The target is a bacterial diguanylate cyclase, or possibly a single domain of it.

Target sequence: MVARFGGEEFIILSVDNLKENSIAFAERIRKSIENLHIIQNYKITISIGVTLYKKDKNMNELVKEADIALYKAKQNGRNQVLMNE

Starting nanobody, numbered sequentially along the chain like the target: QVQLVESGGGLVQAGGSLRLSCAASRRLSSSLTVAWFRQAPGKEREFVAKIEPGGDTTTYGDSVKGRFTISRDNAEYLVYLQMDSLKPEDTAVYYCAAARGYGRLTYPELYKYWGQGTQVTVSS

However plausible they look, the structures and binding effects described here are computed, and none has been measured.

## Design 1

The binder mutations T57→I + A99→R + Y107→P give a design that is expected to be a much weaker binder. In the starting nanobody, T57 in CDR2 and A99 in CDR3 have no stable contact with the target, while Y107 in CDR3 rests against target N76. The mutant cannot be placed reliably. Arginine may be too large for position 99, or proline may distort the loop, but the effects cannot be separated.

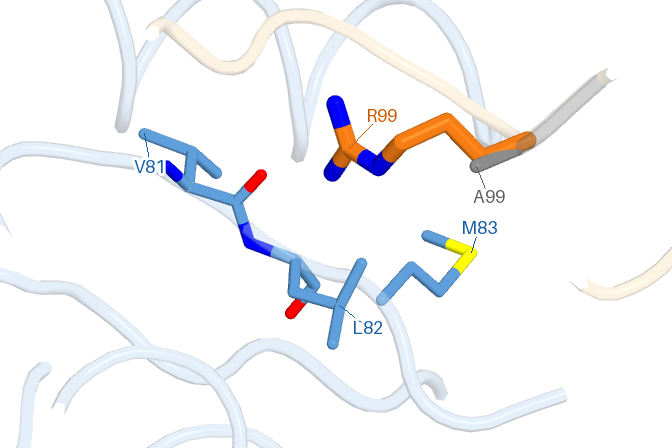
Binder A99→R, overlaid on the earlier pose near target V81, L82 and M83, with the old side chain gray, the new one orange and target residues blue. Each close-up shows one of several predicted models, with close polar atoms joined by dashes; the text counts only contacts that most of the models share.

## Design 2

R104→K + Y107→P underperforms the starting nanobody in silico. Binder R104 lies against target G77 and forms a main-chain hydrogen bond with target N79, but the mutant has no dependable pose. Lysine keeps the charge and could in principle make the same backbone bond. Suspicion therefore leans toward the proline, which removes a backbone NH and restricts the loop, though it is not tested alone.

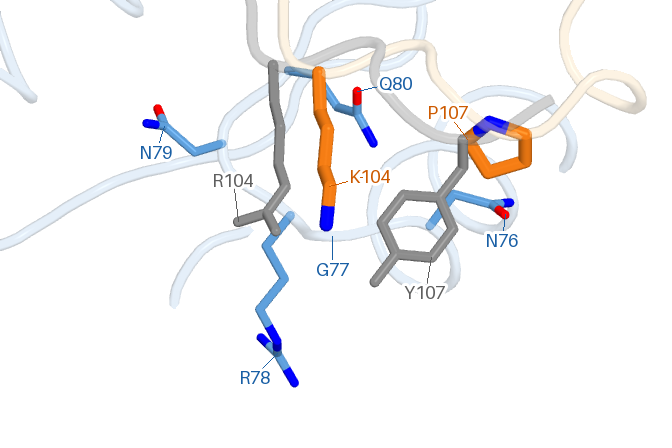
Binder R104→K + Y107→P beside the target stretch from N76 to Q80.

## Design 3

The calculation strongly disfavors S31→D + L105→I. In the starting design, binder S31 in CDR1 touches target E20, and binder L105 shares a backbone-mediated hydrogen bond with target Q80. The mutant's placement is uncertain. Aspartate would put a negative charge beside a glutamate, and isoleucine branches close to a backbone that must approach the target. Either could account for the loss.

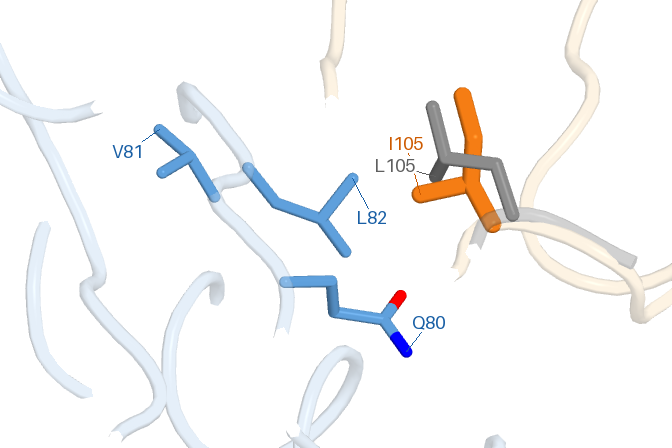
Binder L105→I near target Q80, V81 and L82.

## Design 4

With Y102→S + Y107→V, the nanobody is expected to be a stronger binder, and it becomes the running best. Binder Y102 lies across target I23 and E27 on a helix while its backbone bonds to target V81 on a strand. Serine gives up I23, keeps the backbone bond and adds a hydrogen bond to E27, whose carboxylate is a good partner for a hydroxyl.

Binder V107 still meets target N76, and binder R104 now also reaches target Q80. Smaller side chains may let CDR3 settle closer, but the gain belongs to the pair of mutations.

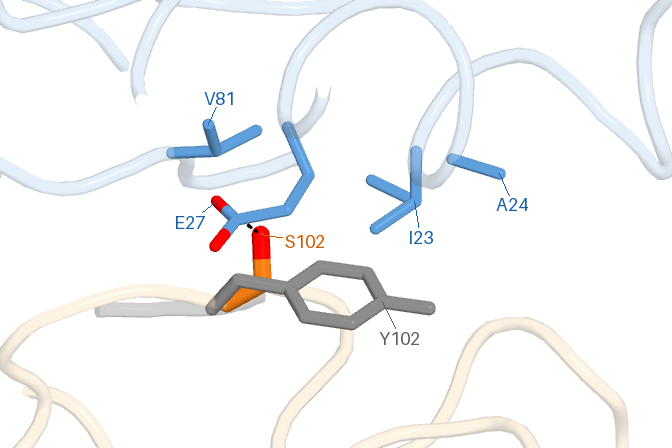
Binder Y102→S among target I23, A24, E27 and V81.

## Design 5

R100→H + S102→K is predicted to be very harmful. In the running best, binder R100 forms a main-chain hydrogen bond with target M83 and a salt bridge with target E85, and binder S102 bonds to target E27. The mutations remove both the arginine's charge and the serine's hydroxyl. Lysine might seem a natural match for E27, but no trustworthy pose emerges to show such a pairing.

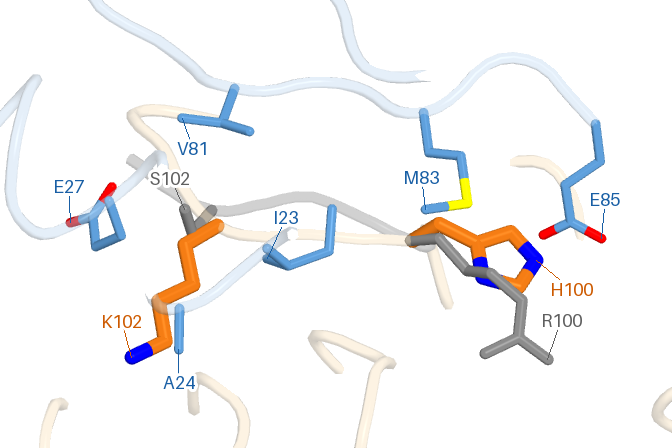
Binder R100→H + S102→K, overlaid on the earlier pose near target I23, E27, V81, M83 and E85.

## Design 6

A99→V alone outperforms the running best in silico and is carried forward. Binder A99 has no lasting target contact, whereas valine just reaches target L82. A small addition of nonpolar surface beside a leucine plausibly helps, and valine may also steady the base of CDR3. The contact is light, so it may not be the whole explanation.

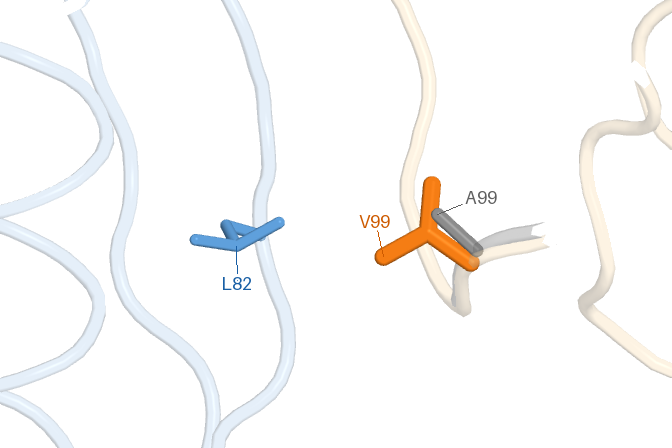
Binder A99→V next to target L82.

## Design 7

R100→H + S102→K, now on the V99 background, is again strongly disfavored by the calculation. This time there is a pose to inspect. Binder H100 keeps the arginine's contacts with target K19, M83 and E85, including the backbone bond, but its salt bridge to E85 becomes a hydrogen bond. Binder K112 picks up a salt bridge to that glutamate.

Binder K102 lies along target I23 and E27, losing the serine's hydrogen bond without forming a salt bridge. That loss may contribute, though the contacts do not explain so large a drop.

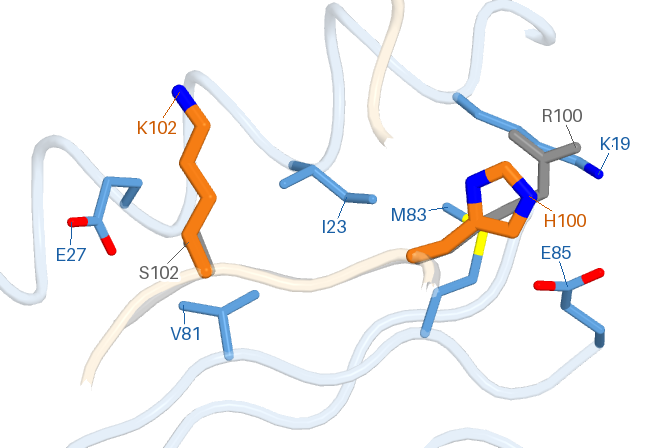
Binder R100→H + S102→K with target K19, I23, E27, V81, M83 and E85.

## Design 8

The calculation favors R100→H + L110→T + Y113→F, and all three mutations enter the running best. Binder H100 stays against target K19, M83 and E85 and keeps the main-chain bond to M83. It loses the salt bridge to E85, but a mostly neutral histidine also avoids placing a positive charge next to K19.

Binder T110 retains the leucine's contacts with target N76 and L82 but not K72. Binder F113 lacks the hydroxyl that bonds to target E85, and binder S30 eases away from target E20. With so many contacts lost, relief of charge repulsion is a plausible source of the gain, although no mutation is isolated.

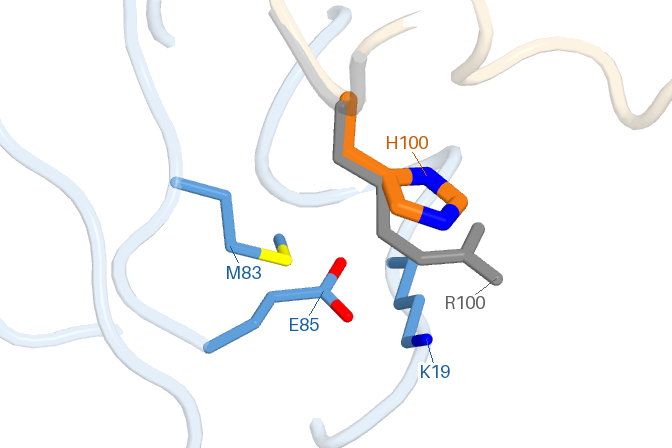
Binder R100→H beside target K19, M83 and E85.

## Design 9

H100→R + K112→A yields what is expected to be a weaker binder than the running best. Binder R100 regains its salt bridge to target E85, along with its unfavorable proximity to target K19. Alanine at binder position 112 gives up the lysine's contact and salt bridge with E85, and binder S31 loses touch with target I23. The design seems to trade a well-placed positive charge for one with a repulsive neighbor.

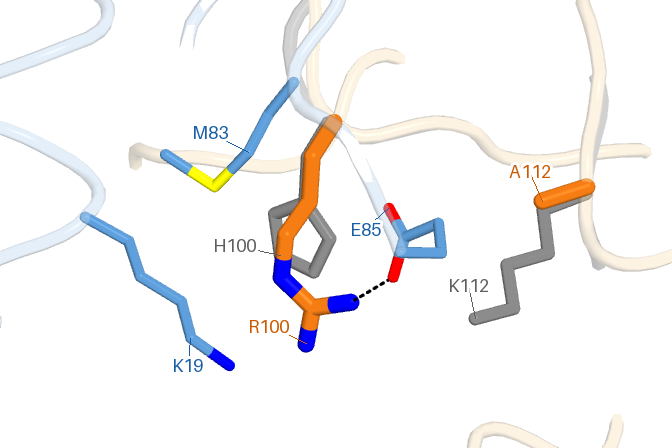
Binder H100→R + K112→A near target K19, M83 and E85.

## Design 10

S102→K + V107→S underperforms in silico. Binder K102 again touches target I23 and E27 and keeps the backbone bond to V81, while the hydrogen bond to E27 disappears. Binder S107 stays against target N76 and adds a hydrogen bond to it. Whatever that new bond is worth, it does not make the combination competitive with the running best.

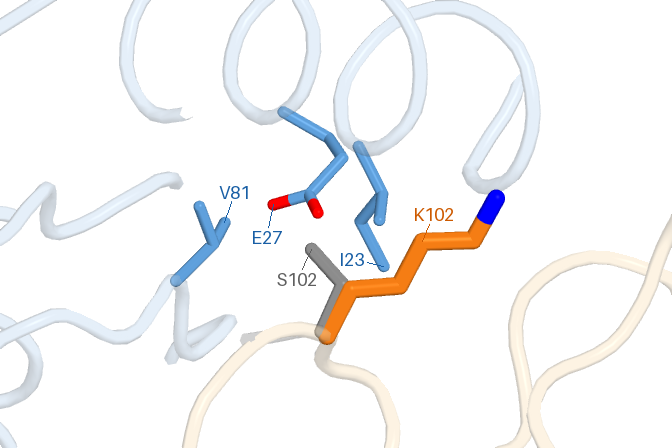
Binder S102→K with target I23, E27 and V81.

## Design 11

The combination S30→N + S102→D + L105→F is predicted to be severely harmful. In the running best, binder S30 only grazes target E20, S102 bonds to target E27, and L105 both touches and hydrogen-bonds to target Q80. The mutant has no reliable binding mode. Aspartate would face the like-charged E27, and phenylalanine may crowd the region around Q80, but neither explanation is tested separately.

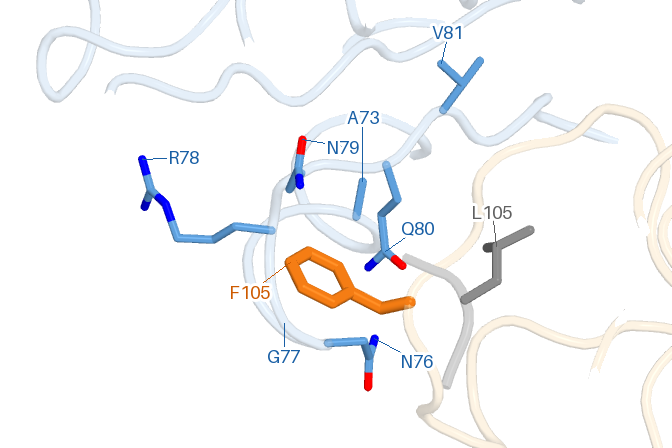
Binder L105→F, overlaid on the earlier pose near target A73 and the stretch from N76 to V81.

## Design 12

On its own, S102→K is disfavored by the calculation. The binder's main-chain bond to target V81 survives, and lysine adds contact with target I23, but it neither replaces the serine's hydrogen bond to target E27 nor forms a salt bridge. In this background, a short, well-aimed donor appears more useful than an opposite charge on a long, flexible side chain.

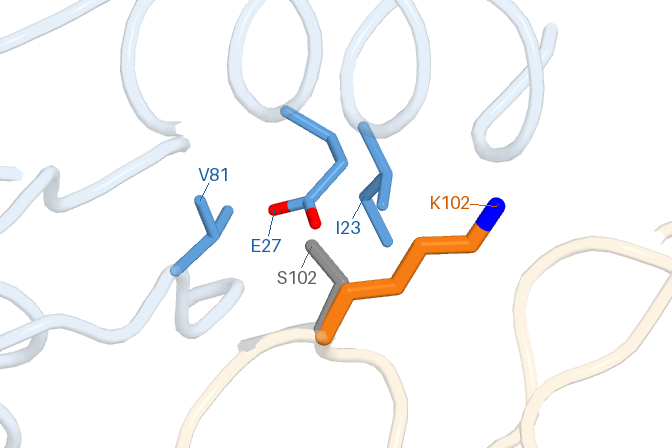
Binder S102→K alongside target I23, E27 and V81.

## Design 13

G101→L is expected to make a far weaker binder. Binder G101 brushes target I23, V81 and L82, and it lies between the residues whose backbones bond to target M83 and V81. With leucine there, the complex cannot be modelled with confidence. The nonpolar surroundings look inviting, but there is probably no room for the side chain, or the loop needs a conformation that glycine adopts more easily.

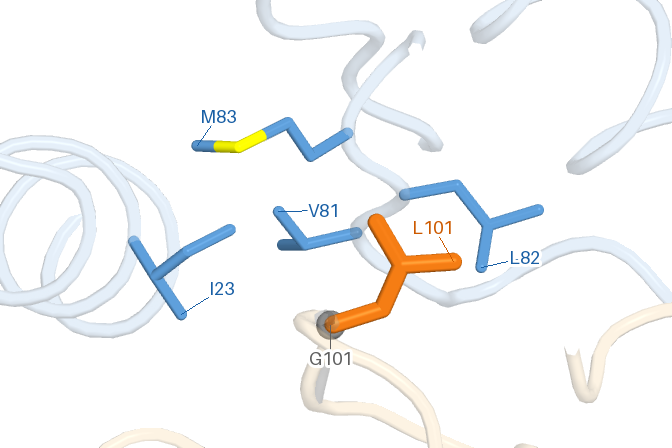
Binder G101→L, overlaid on the earlier pose among target I23, V81, L82 and M83.

## Design 14

The CDR1 mutation S31→R is predicted to be harmful. Binder S31 nestles against target K19, E20 and I23. Arginine forms a salt bridge with E20 but gives up the other neighbors. An exposed salt bridge often contributes little because water competes for both charges, and here it apparently fails to repay the loss of a close fit to the helix.

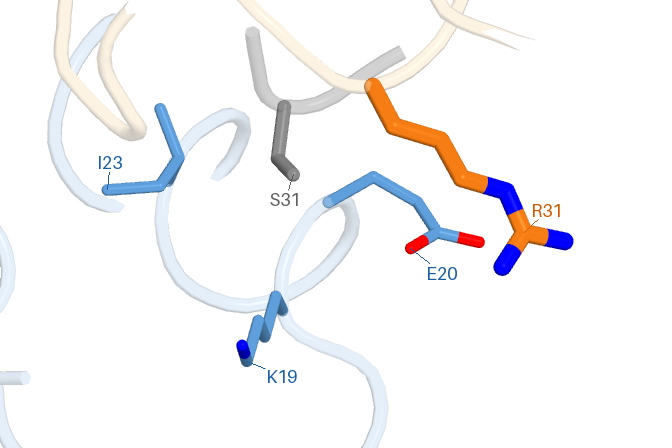
Binder S31→R facing target K19, E20 and I23.

## Design 15

P53→V + F113→Y outperforms the running best in silico and replaces it. Restoring the binder's tyrosine turns a position with no stable contact into one that touches target E85 and donates a hydrogen bond to it. Binder position 53, in CDR2, has no sustained target contact as either proline or valine.

Elsewhere, binder S29 gains a hydrogen bond to target E20, and binder L105 reaches target L82. The tyrosine hydroxyl offers the most direct explanation, but V53 could contribute by reshaping the loops.

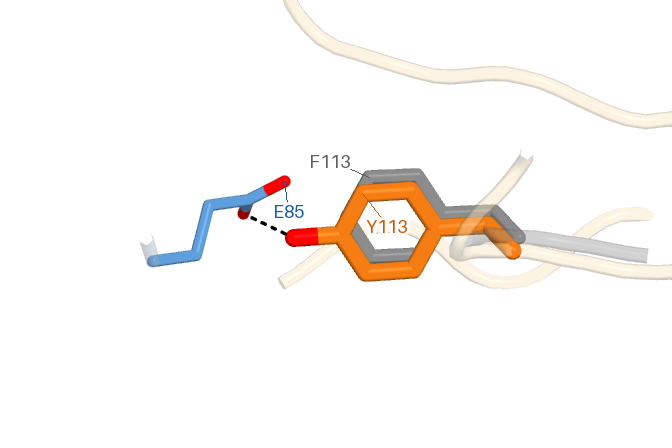
Binder F113→Y next to target E85.

## Design 16

In this new background, S102→K is predicted to be harmless but no help, so the running best keeps serine. As before, binder K102 exchanges the hydrogen bond to target E27 for contact with target I23 and preserves the backbone bond to V81. These contacts do not show why the penalty seen in design 12 disappears. The preference for serine over lysine seems to depend on the rest of the binder.

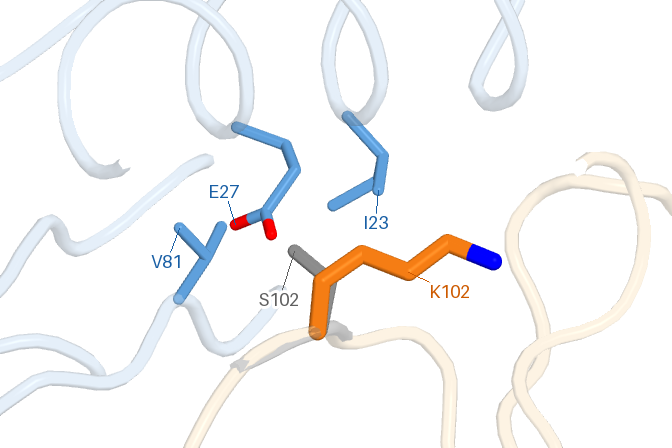
Binder S102→K near target I23, E27 and V81.

## Design 17

V107→M leaves the predicted binding essentially unchanged, and valine is retained. Both binder side chains rest against target N76, and the longer methionine finds no additional partner. The position appears to accept different nonpolar shapes without rewarding extra length.

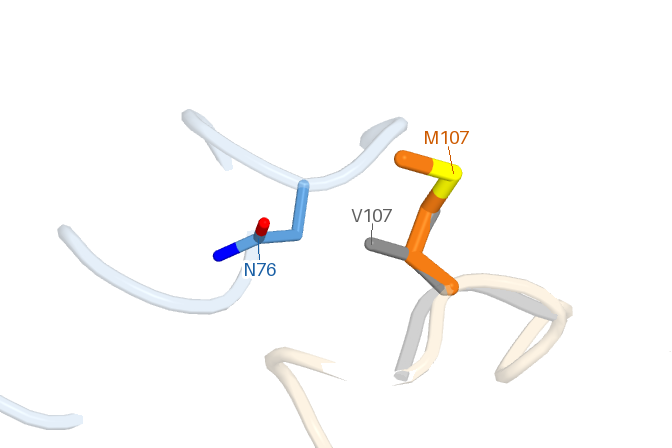
Binder V107→M against target N76.

## Design 18

S31→T + G103→D + L105→T underperforms by a wide margin in silico. In the running best, binder S31 fits against target K19, E20 and I23, and G103 lightly touches target E27, R30, N79 and Q80. Binder L105 lies against target Q80 and L82. No convincing pose remains after mutation.

Aspartate at 103 would add bulk and charge near E27, although R30 is also close. Threonine at 105 would offer less nonpolar surface to L82. The blame cannot be assigned to any one mutation.

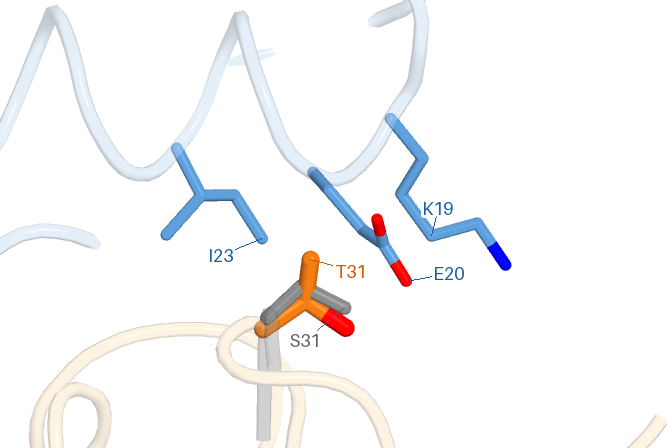
Binder S31→T by target K19, E20 and I23.

## Design 19

With Y113 restored, H100→R + K112→A is once more expected to produce a weaker binder. Binder R100 keeps the backbone bond to target M83 and again sits near the positive target K19, this time without a salt bridge to E85. Binder A112 loses contact with target E85, binder Y113 fits less closely against it, and binder L105 parts from target L82. Repulsion and a looser fit could both contribute.

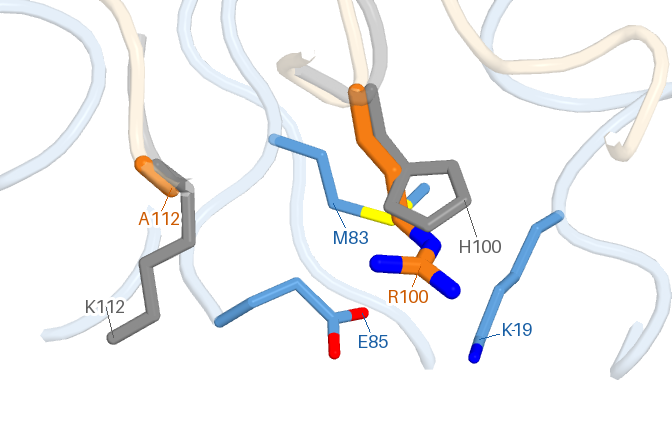
Binder H100→R + K112→A with target K19, M83 and E85.

## What the predictions favor

The best overall is design 15, which carries P53→V + A99→V + R100→H + Y102→S + Y107→V + L110→T relative to the start. It has a confidently modelled interface and is expected to be a much stronger binder than the starting nanobody.

Final sequence: QVQLVESGGGLVQAGGSLRLSCAASRRLSSSLTVAWFRQAPGKEREFVAKIEVGGDTTTYGDSVKGRFTISRDNAEYLVYLQMDSLKPEDTAVYYCAAVHGSGRLTVPETYKYWGQGTQVTVSS

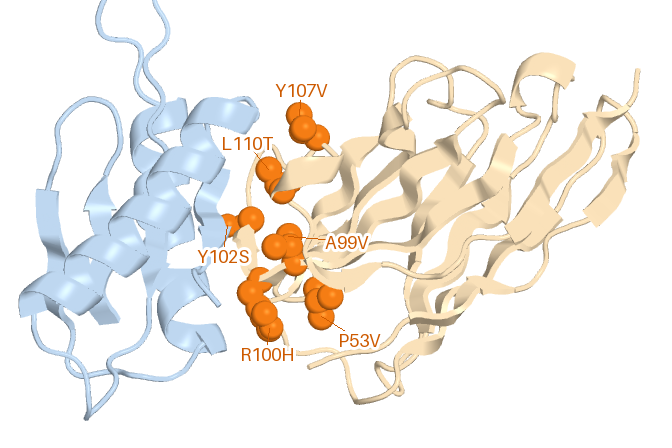
The whole final complex, with the target pale blue, the binder pale orange and the side chains that differ from the start as orange spheres.

The predictions favor a CDR3 that runs along target N79 to M83. Backbone-mediated hydrogen bonds join binder H100 to target M83, S102 to V81, R104 to N79 and L105 to Q80, while binder E109 adds one to target K72. Keep glycine at binder position 101, where leucine alone is very harmful in the calculation. G103 and L105 are also prudent to keep, although they are only mutated in combinations.

Around this backbone, the calculation favors modest side chains. Target L82 is met by binder V99, L105 and T110, and target N76 by T110 and either valine or methionine at 107. Serine at binder position 102 supplies a hydrogen bond to target E27, and lysine there is at best equivalent. In CDR1, the small S31 fits the target helix at K19, E20 and I23, while S29 bonds to E20. Near target E85, the favored arrangement is binder H100, K112 and the hydroxyl-bearing Y113.

Avoid assuming that an acidic target residue calls for a long basic partner, since neither R31 nor K102 on the binder improves the prediction. Arginine at binder position 100 also brings a like charge close to target K19. Aspartate at binder positions 31, 102 or 103, arginine at 99 and proline at 107 appear only in disfavored combinations, so they are risks whose individual effects remain unresolved.